Client: The target is the small subunit of an archaeal phosphomevalonate dehydratase: MKELNGRIISKGVVEGEAIISKSPISFLGGVNEEGIVTDKENELFGKSIANKIFVFPSGKGSTVGSYVIYGLAKRGLLKGMVNFESEPIVATGAILGKIPLVDKVNIDEIKDGDIVVVDGNTGTVKIKEQ

The starting antibody Fv, numbered sequentially along each chain, is: VH: QVQLVQSGAEVKKPGSSVKVSCKASGGIFDFLIISWVRQAPGQGLEYLGEVAPLFGLTNYNKKFKGRVTITADKSTSTAYMELSSLRSEDTAVYYCARLRGPSPLVKDTRAYWGQGTMVTVSS VL: DVVMTQSPLSLPVTLGQPASISCRSSQSLVLGDGNTMLNWFQQRPGQSPRRLIYKASNRDSGVPDRFSGSGSGTDFTLKISRVEAEDVGVYYCMQSAQTPLTFGQGTKLEIK

Predicted starting complex, target first:
Amino acid sequence: MKELNGRIISKGVVEGEAIISKSPISFLGGVNEEGIVTDKENELFGKSIANKIFVFPSGKGSTVGSYVIYGLAKRGLLKGMVNFESEPIVATGAILGKIPLVDKVNIDEIKDGDIVVVDGNTGTVKIKEQ
Amino acid sequence: QVQLVQSGAEVKKPGSSVKVSCKASGGIFDFLIISWVRQAPGQGLEYLGEVAPLFGLTNYNKKFKGRVTITADKSTSTAYMELSSLRSEDTAVYYCARLRGPSPLVKDTRAYWGQGTMVTVSS
Amino acid sequence: DVVMTQSPLSLPVTLGQPASISCRSSQSLVLGDGNTMLNWFQQRPGQSPRRLIYKASNRDSGVPDRFSGSGSGTDFTLKISRVEAEDVGVYYCMQSAQTPLTFGQGTKLEIK
């Protein structure tokens, strides 16, 4: 089991399959209410982040993005998040949506489809060996 | 369906502060991003900033850096805009408005404007 | 900040004739989902602004069909097919793609 260290943003512990955006993501206009990536310029276009650990470098966009994250959380469509940098928009959405989030993680060490444990209580991300 | 009702006109001296209220009704206040826009006499519209009441997140126009404070009181469904260190060029009608597009939590796409609050700054 | 530029700033029109107002943005207003975050507002004398058009081309509820919006990317147009006396006022474009929200300078529509 490989362990990555980061910063606690939102508490909680979750395990799930990683889905990775290599590009910054705007939740406004980039992810719909069902968890489908709608940004046509993103490599995940048309794919679902629902029930996965969403891994991305950073968010982009506006105050509305917090409402998108909160809404996904309330519908049970977002398990956890890992990124390099959490803007206030992403952080507040995760905290109020009770979605575990660890940032300052070298996300290049996480591969698409890895089973990861996001520990928002210790600020660690564990990659489970297959 | 949403109504935004603002506090009454104010006359202020230079160097003082003004706090304008905006009471929302007919919607879910937590999901109403409230923007503040002003219009000096005979001039165009100028955005001051906004608040997202559920999160307490704000954005400010950098032109007003340090002088504008925008808050929301969820218990009264009321947003506030405070402008400090008033100058004569701050004389304007101040509007609260819902100007941001659809929230995934609310399907209502309509724009709403308050009636405006005249703030006059004179010595 | 996104700069919004309107032309013309003054638009005298004969009743019953068409009117056209241009708005340009310094950056694309298109979000990742393809939506264009450009709005048109009308402000009649002594009144609060009211939205006419959202997402570049969608008429708001209760807006007469003589008003239409078009354009994408950075270039936008509001058209009034037949100007009526009630159309007197100032028209503003506004972008809502990013903060700070920014307005054009306004176009004052007057009847000749």

Consultant: All structures and binding outcomes here are computer predictions, not measurements.

Client: How would you describe the impact of heavy P104F on binding?

Consultant: Strongly positive, the predictions say. In CDR-H3, proline contacts only target Glu33 and Val68. Phenylalanine keeps both and reaches Gly71, Leu72 and Arg75, probably because its large ring covers more of that helix. Heavy Phe31 also gains target Tyr70, and heavy Leu54 gains target Leu96. This variant becomes the baseline.

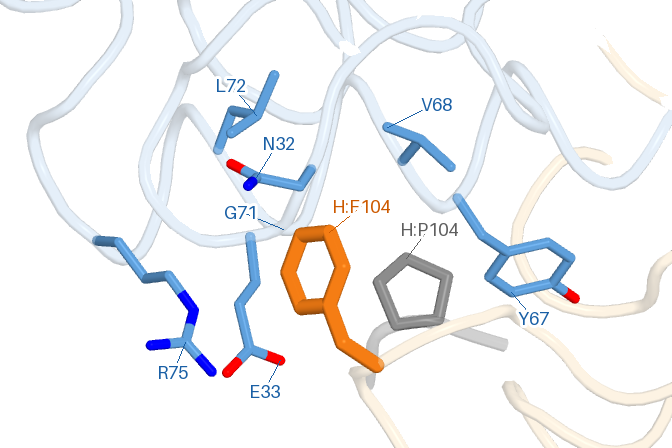
Heavy P104F, with the old side chain gray, the new one orange, and target residues including Glu33, Val68, Leu72 and Arg75 blue. Each close-up shows one of several predicted models, with close polar atoms joined by dashes; the text counts only contacts that most of the models share.

Client: Does the light L31I variant outperform the baseline at binding?

Consultant: No, it is predicted to underperform. This CDR-L1 leucine rests against target Leu28 and Gly29, while isoleucine keeps only Leu28. The backbone hydrogen bond from light Gly32 to target Lys40 goes too, as does heavy Leu57's contact with target Thr63. Branching nearer the backbone may unsettle the loop.

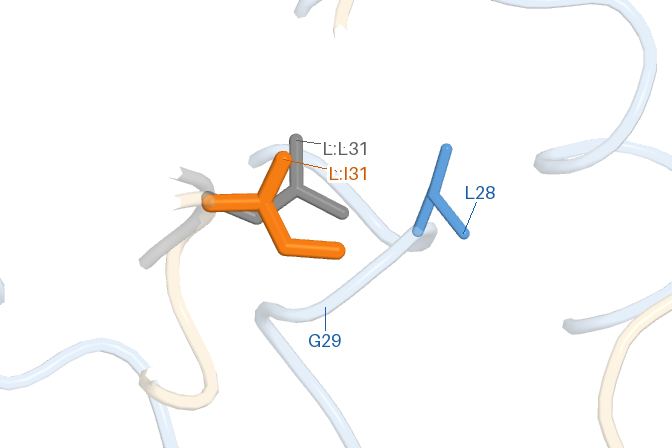
Light L31I beside target Leu28 and Gly29.

Client: Evaluate heavy F104Y: better binder, worse binder, or equivalent?

Consultant: A worse binder, as modelled. Tyrosine adds a hydrogen bond to the backbone of target Val68 but gives up Leu72 and Arg75. Accommodating the hydroxyl seems to cost more in packing than the bond repays.

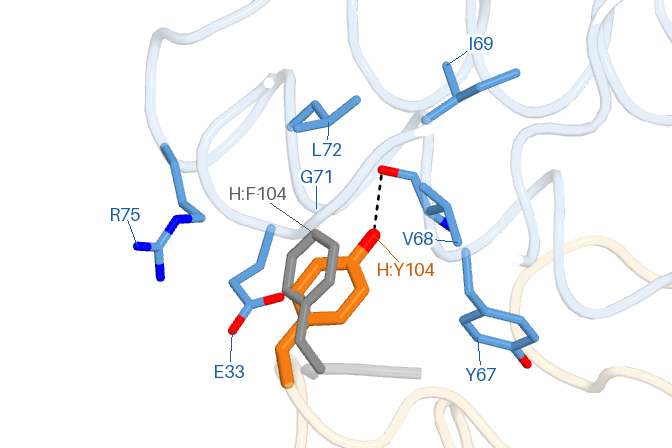
Heavy F104Y among target Glu33, Val68, Gly71, Leu72 and Arg75.

Client: Does the heavy D30Y variant lose affinity for the target?

Consultant: Yes, predicted affinity falls sharply. Either residue at this CDR-H1 position hydrogen-bonds to target Tyr67 through its backbone. Heavy Phe104 loses target Arg75, but the contacts don't really explain so large a drop.

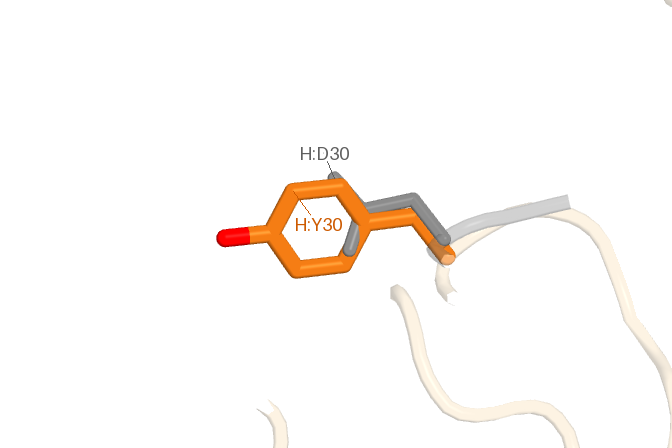
Heavy D30Y, with no target residue near enough to draw.

Client: Would heavy L105F strengthen how the binder grips the target?

Consultant: No, it weakens the predicted grip. This CDR-H3 leucine lies against target Tyr67 and Gly71. Phenylalanine adds Tyr70, but heavy Phe31 loses that same residue, so the ring may simply be crowding out an existing partner.

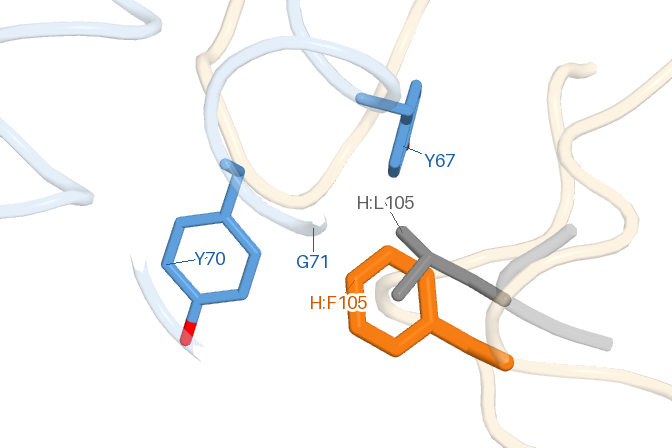
Heavy L105F with target Tyr67, Tyr70 and Gly71.

Client: What impact does light G32S have on binding?

Consultant: Negative, going by the prediction. Serine touches target Asp39 but lacks glycine's backbone hydrogen bond with Lys40. Heavy Arg100 also loses its bond to target Ser62, heavy Phe104 leaves target Leu72, and light Leu31 leaves target Gly29. Glycine probably permits a CDR-L1 shape that serine resists.

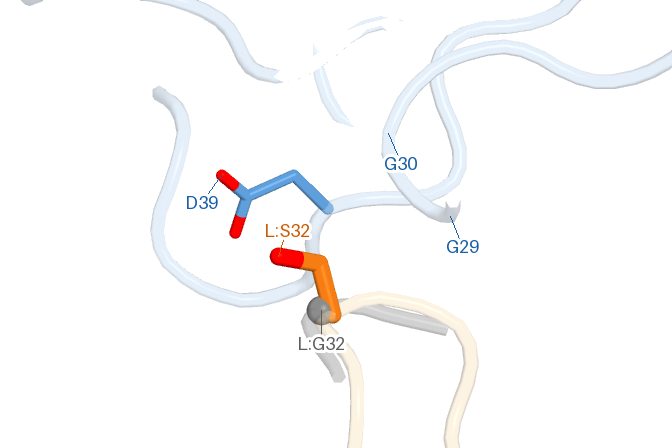
Light G32S near target Gly29, Gly30 and Asp39.

Client: Does the heavy F104V variant bind better than the baseline?

Consultant: No, it is predicted to fall far short. Valine retains target Glu33 and Val68, and its backbone hydrogen-bonds to Arg75, but the packing against Gly71, Leu72 and Arg75 disappears. Heavy Leu57 also loses target Thr63. Being hydrophobic is apparently not enough without the ring's reach.

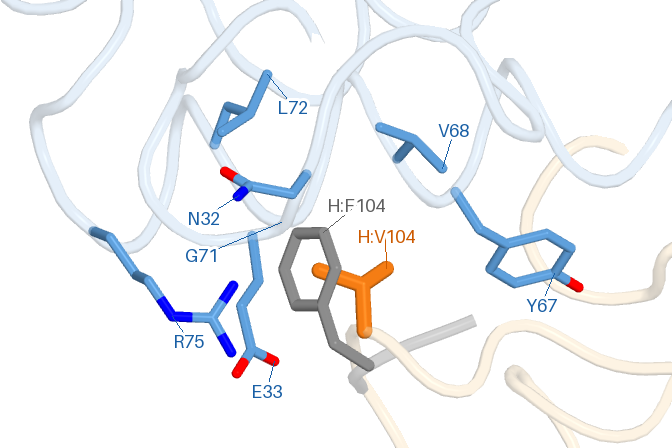
Heavy F104V facing target Glu33, Val68, Gly71, Leu72 and Arg75.

Client: Is heavy F55S a better binder, a worse one, or equivalent?

Consultant: A much worse binder, by prediction. This CDR-H2 phenylalanine bridges target Ser66, Tyr67, Tyr70, Thr92 and Leu96. With serine, the antibody sits differently and the residue only grazes target Ala91 and Ile95. That suggests the ring anchors the antibody on a largely hydrophobic patch.

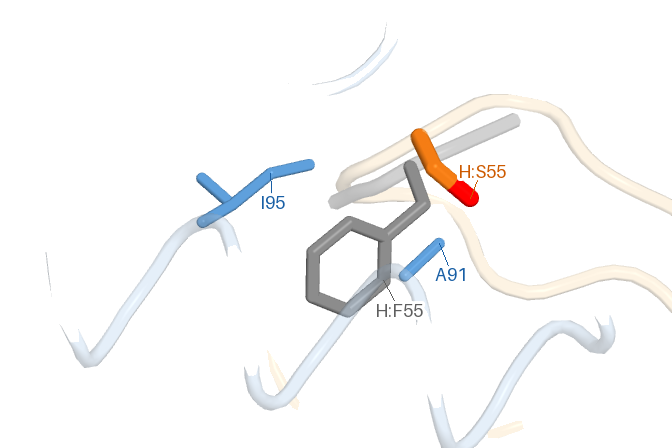
Heavy F55S with target Ala91 and Ile95, the old binder laid onto the new pose.

Client: Does heavy L105S cost any affinity?

Consultant: Yes, a large loss is expected. Leucine covers target Tyr67 and Gly71, whereas the serine variant cannot be placed reliably on the target, so its contacts are unknown. Removing nonpolar cover from that helix is a plausible cause.

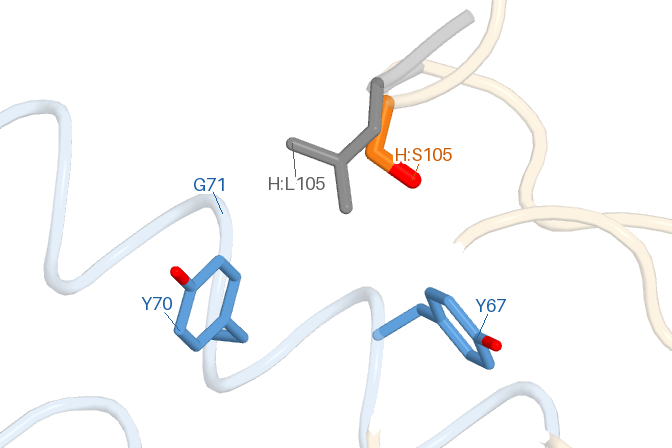
Heavy L105S alongside target Tyr67, Tyr70 and Gly71.

Client: Would heavy L54V tighten the grip?

Consultant: No, the computed grip is far weaker. In CDR-H2, leucine reaches target Tyr67, Tyr70 and Leu96. Valine may be too short to span them, though this variant gives no trustworthy arrangement to check that against.

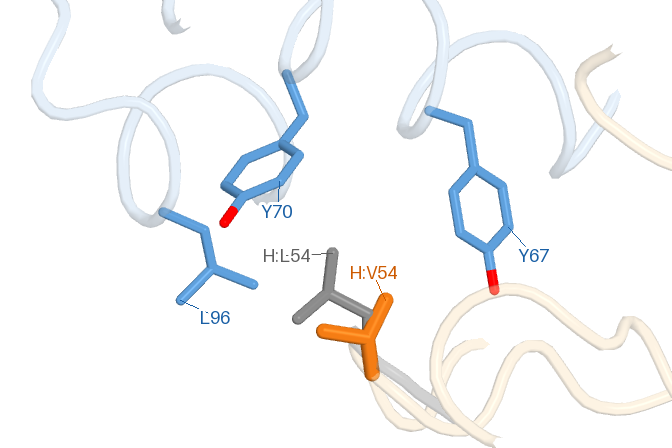
Heavy L54V with target Tyr67, Tyr70 and Leu96.

Client: How would you describe the effect of the heavy L57Q mutation?

Consultant: Strongly negative for predicted binding. This CDR-H2 leucine nestles against target Thr63, Pro88 and Ile89. Glutamine merely brushes those, along with Ser66 and Thr92, and heavy Phe104 loses target Leu72. A polar amide presumably suits the proline and isoleucine surface poorly.

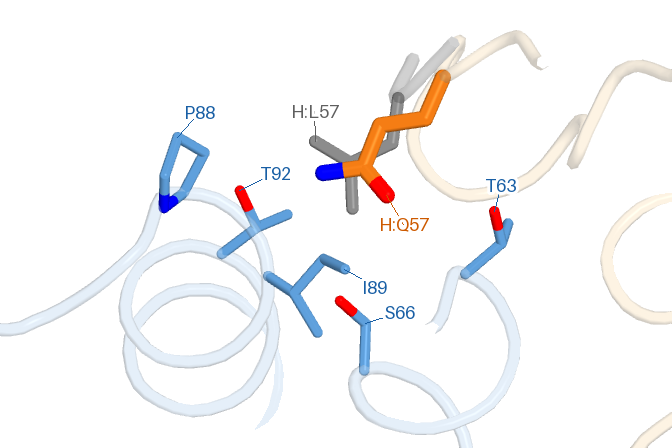
Heavy L57Q near target Thr63, Ser66, Pro88, Ile89 and Thr92.

Client: Does the heavy F104R variant outperform the baseline?

Consultant: No, its modelled binding is far poorer. Arginine keeps target Glu33, adds a backbone hydrogen bond to it and forms a salt bridge with Glu34. However, it abandons the helix packing and brings positive charge near target Arg75, while heavy Leu57 loses target Thr63. Those costs likely outweigh the new polar contacts.

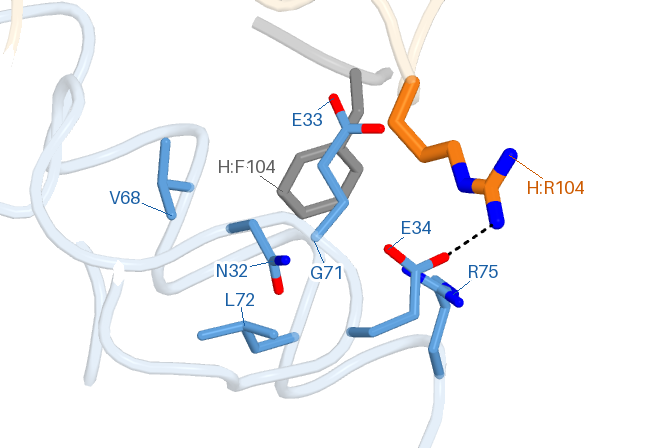
Heavy F104R among target Glu33, Glu34, Val68 and Arg75.

Client: Evaluate heavy S103G: better, worse, or equivalent?

Consultant: A better binder, as predicted. Serine skims target Val64 and Val68, and glycine skims only Val64, but neighboring heavy Phe104 gains target Asn32. Removing the side chain may let CDR-H3 seat that ring more fully. The mutation joins heavy P104F in the baseline.

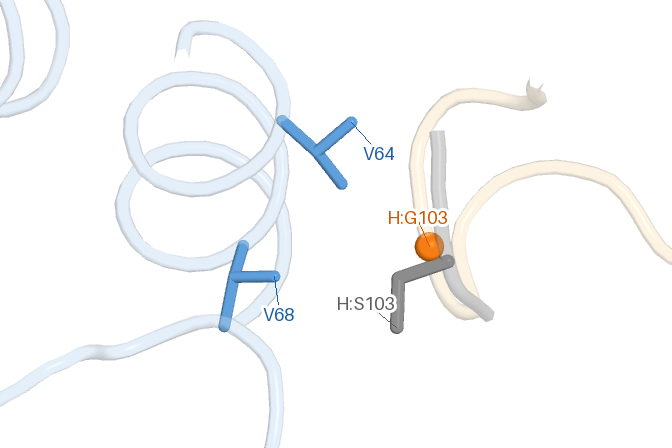
Heavy S103G beside target Val64 and Val68.

Client: Does the heavy F104W variant lose affinity?

Consultant: No, predicted affinity is about the same. Tryptophan keeps phenylalanine's partners and adds a hydrogen bond to the backbone of target Val31, while heavy Leu105 loses target Gly71. Gain and loss may cancel, and the baseline keeps phenylalanine.

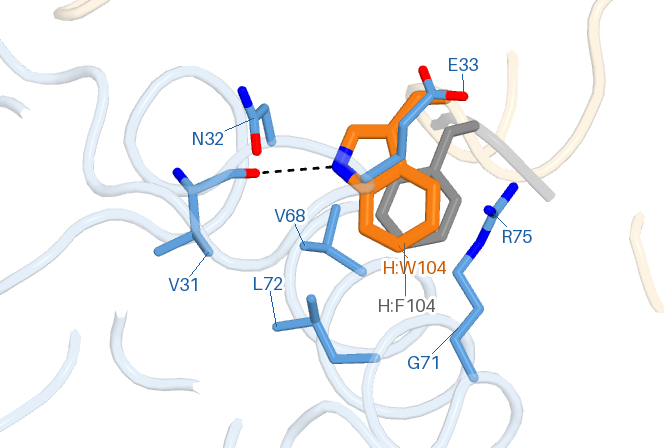
Heavy F104W with target Val31, Asn32, Glu33, Val68, Leu72 and Arg75.

Client: Would heavy L105H strengthen the hold on the target?

Consultant: No, it is expected to weaken it greatly. Leucine's packing against target Tyr67 and Gly71 gives way to hydrogen bonds with their backbones and packing against Tyr67 and Tyr70. Heavy Asn59 loses its bond to target Thr63, and heavy Phe104 loses target Asn32. A polar ring seems a poor substitute for an aliphatic chain here.

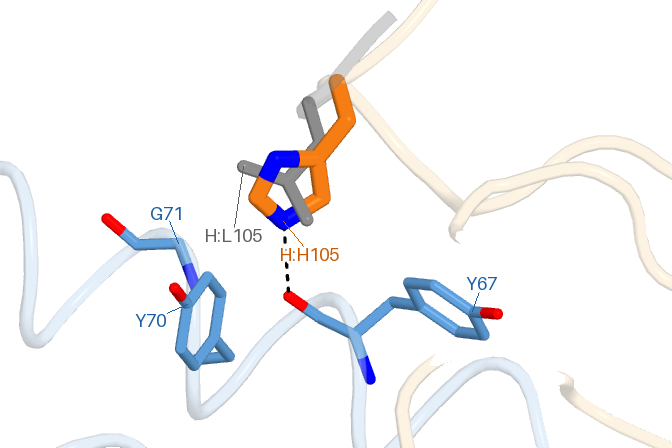
Heavy L105H next to target Tyr67, Tyr70 and Gly71.

Client: What is the impact of heavy G101P on binding?

Consultant: Positive, according to the prediction. Both residues make only glancing contact with target Val64, so the contacts don't explain it. Proline restricts the backbone and may hold CDR-H3 in a useful shape. This mutation enters the baseline.

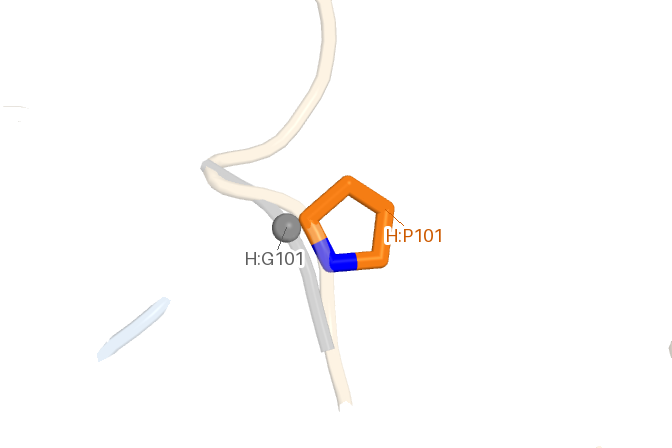
Heavy G101P, with no target residue close enough to show.

Client: Does the light T36I variant outperform the baseline at binding?

Consultant: No, they are predicted to perform alike. Neither threonine nor isoleucine at this CDR-L1 position touches the target consistently, which probably explains the indifference. Threonine stays.

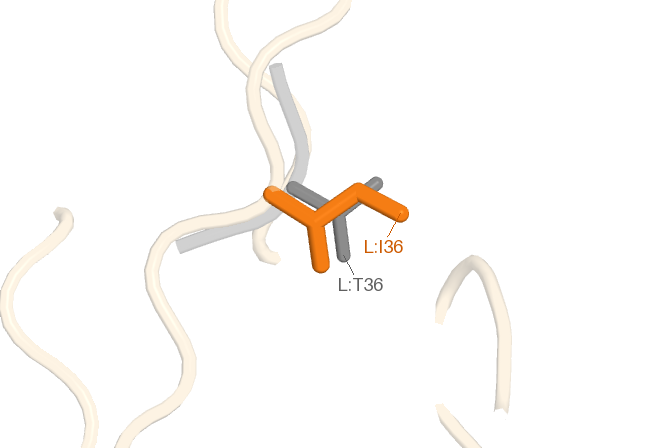
Light T36I, with no target residue within drawing range.

Client: Which design comes out best overall?

Consultant: The one carrying heavy P104F, S103G and G101P, predicted to bind far better than the start, with a confidently modelled interface: VH: QVQLVQSGAEVKKPGSSVKVSCKASGGIFDFLIISWVRQAPGQGLEYLGEVAPLFGLTNYNKKFKGRVTITADKSTSTAYMELSSLRSEDTAVYYCARLRPPGFLVKDTRAYWGQGTMVTVSS VL: DVVMTQSPLSLPVTLGQPASISCRSSQSLVLGDGNTMLNWFQQRPGQSPRRLIYKASNRDSGVPDRFSGSGSGTDFTLKISRVEAEDVGVYYCMQSAQTPLTFGQGTKLEIK

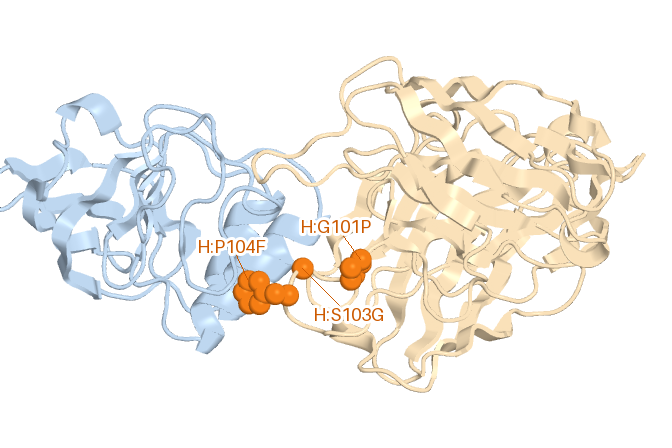
The whole final complex, target pale blue and binder pale orange, with side chains that differ from the start as orange spheres.

Client: What does this target want from a binder?

Consultant: The predictions favor broad nonpolar cover of its helices. Heavy 104 needs a large aromatic, phenylalanine or tryptophan, reaching target Val68, Gly71, Leu72 and Arg75. Heavy Leu54, Phe55 and Leu105 gather around target Tyr67 and Tyr70, and heavy Leu57 covers target Pro88 and Ile89. Proline at heavy 101 and glycine at heavy 103 are favored, probably for loop shape.

Around that core, the best design keeps hydrogen bonds from heavy Glu50 and Asn59 to target Thr63 and from heavy Arg100 to target Ser62, though no variant mutates those positions. Light Leu31, light Gly32 and heavy Asp30 each beat the one alternative tried.

The predictions disfavor shrinking the hydrophobic side chains or making them polar, putting tyrosine or arginine at heavy 104, and enlarging heavy 105 to phenylalanine. An added hydrogen bond or salt bridge does not appear to repay lost packing on this surface.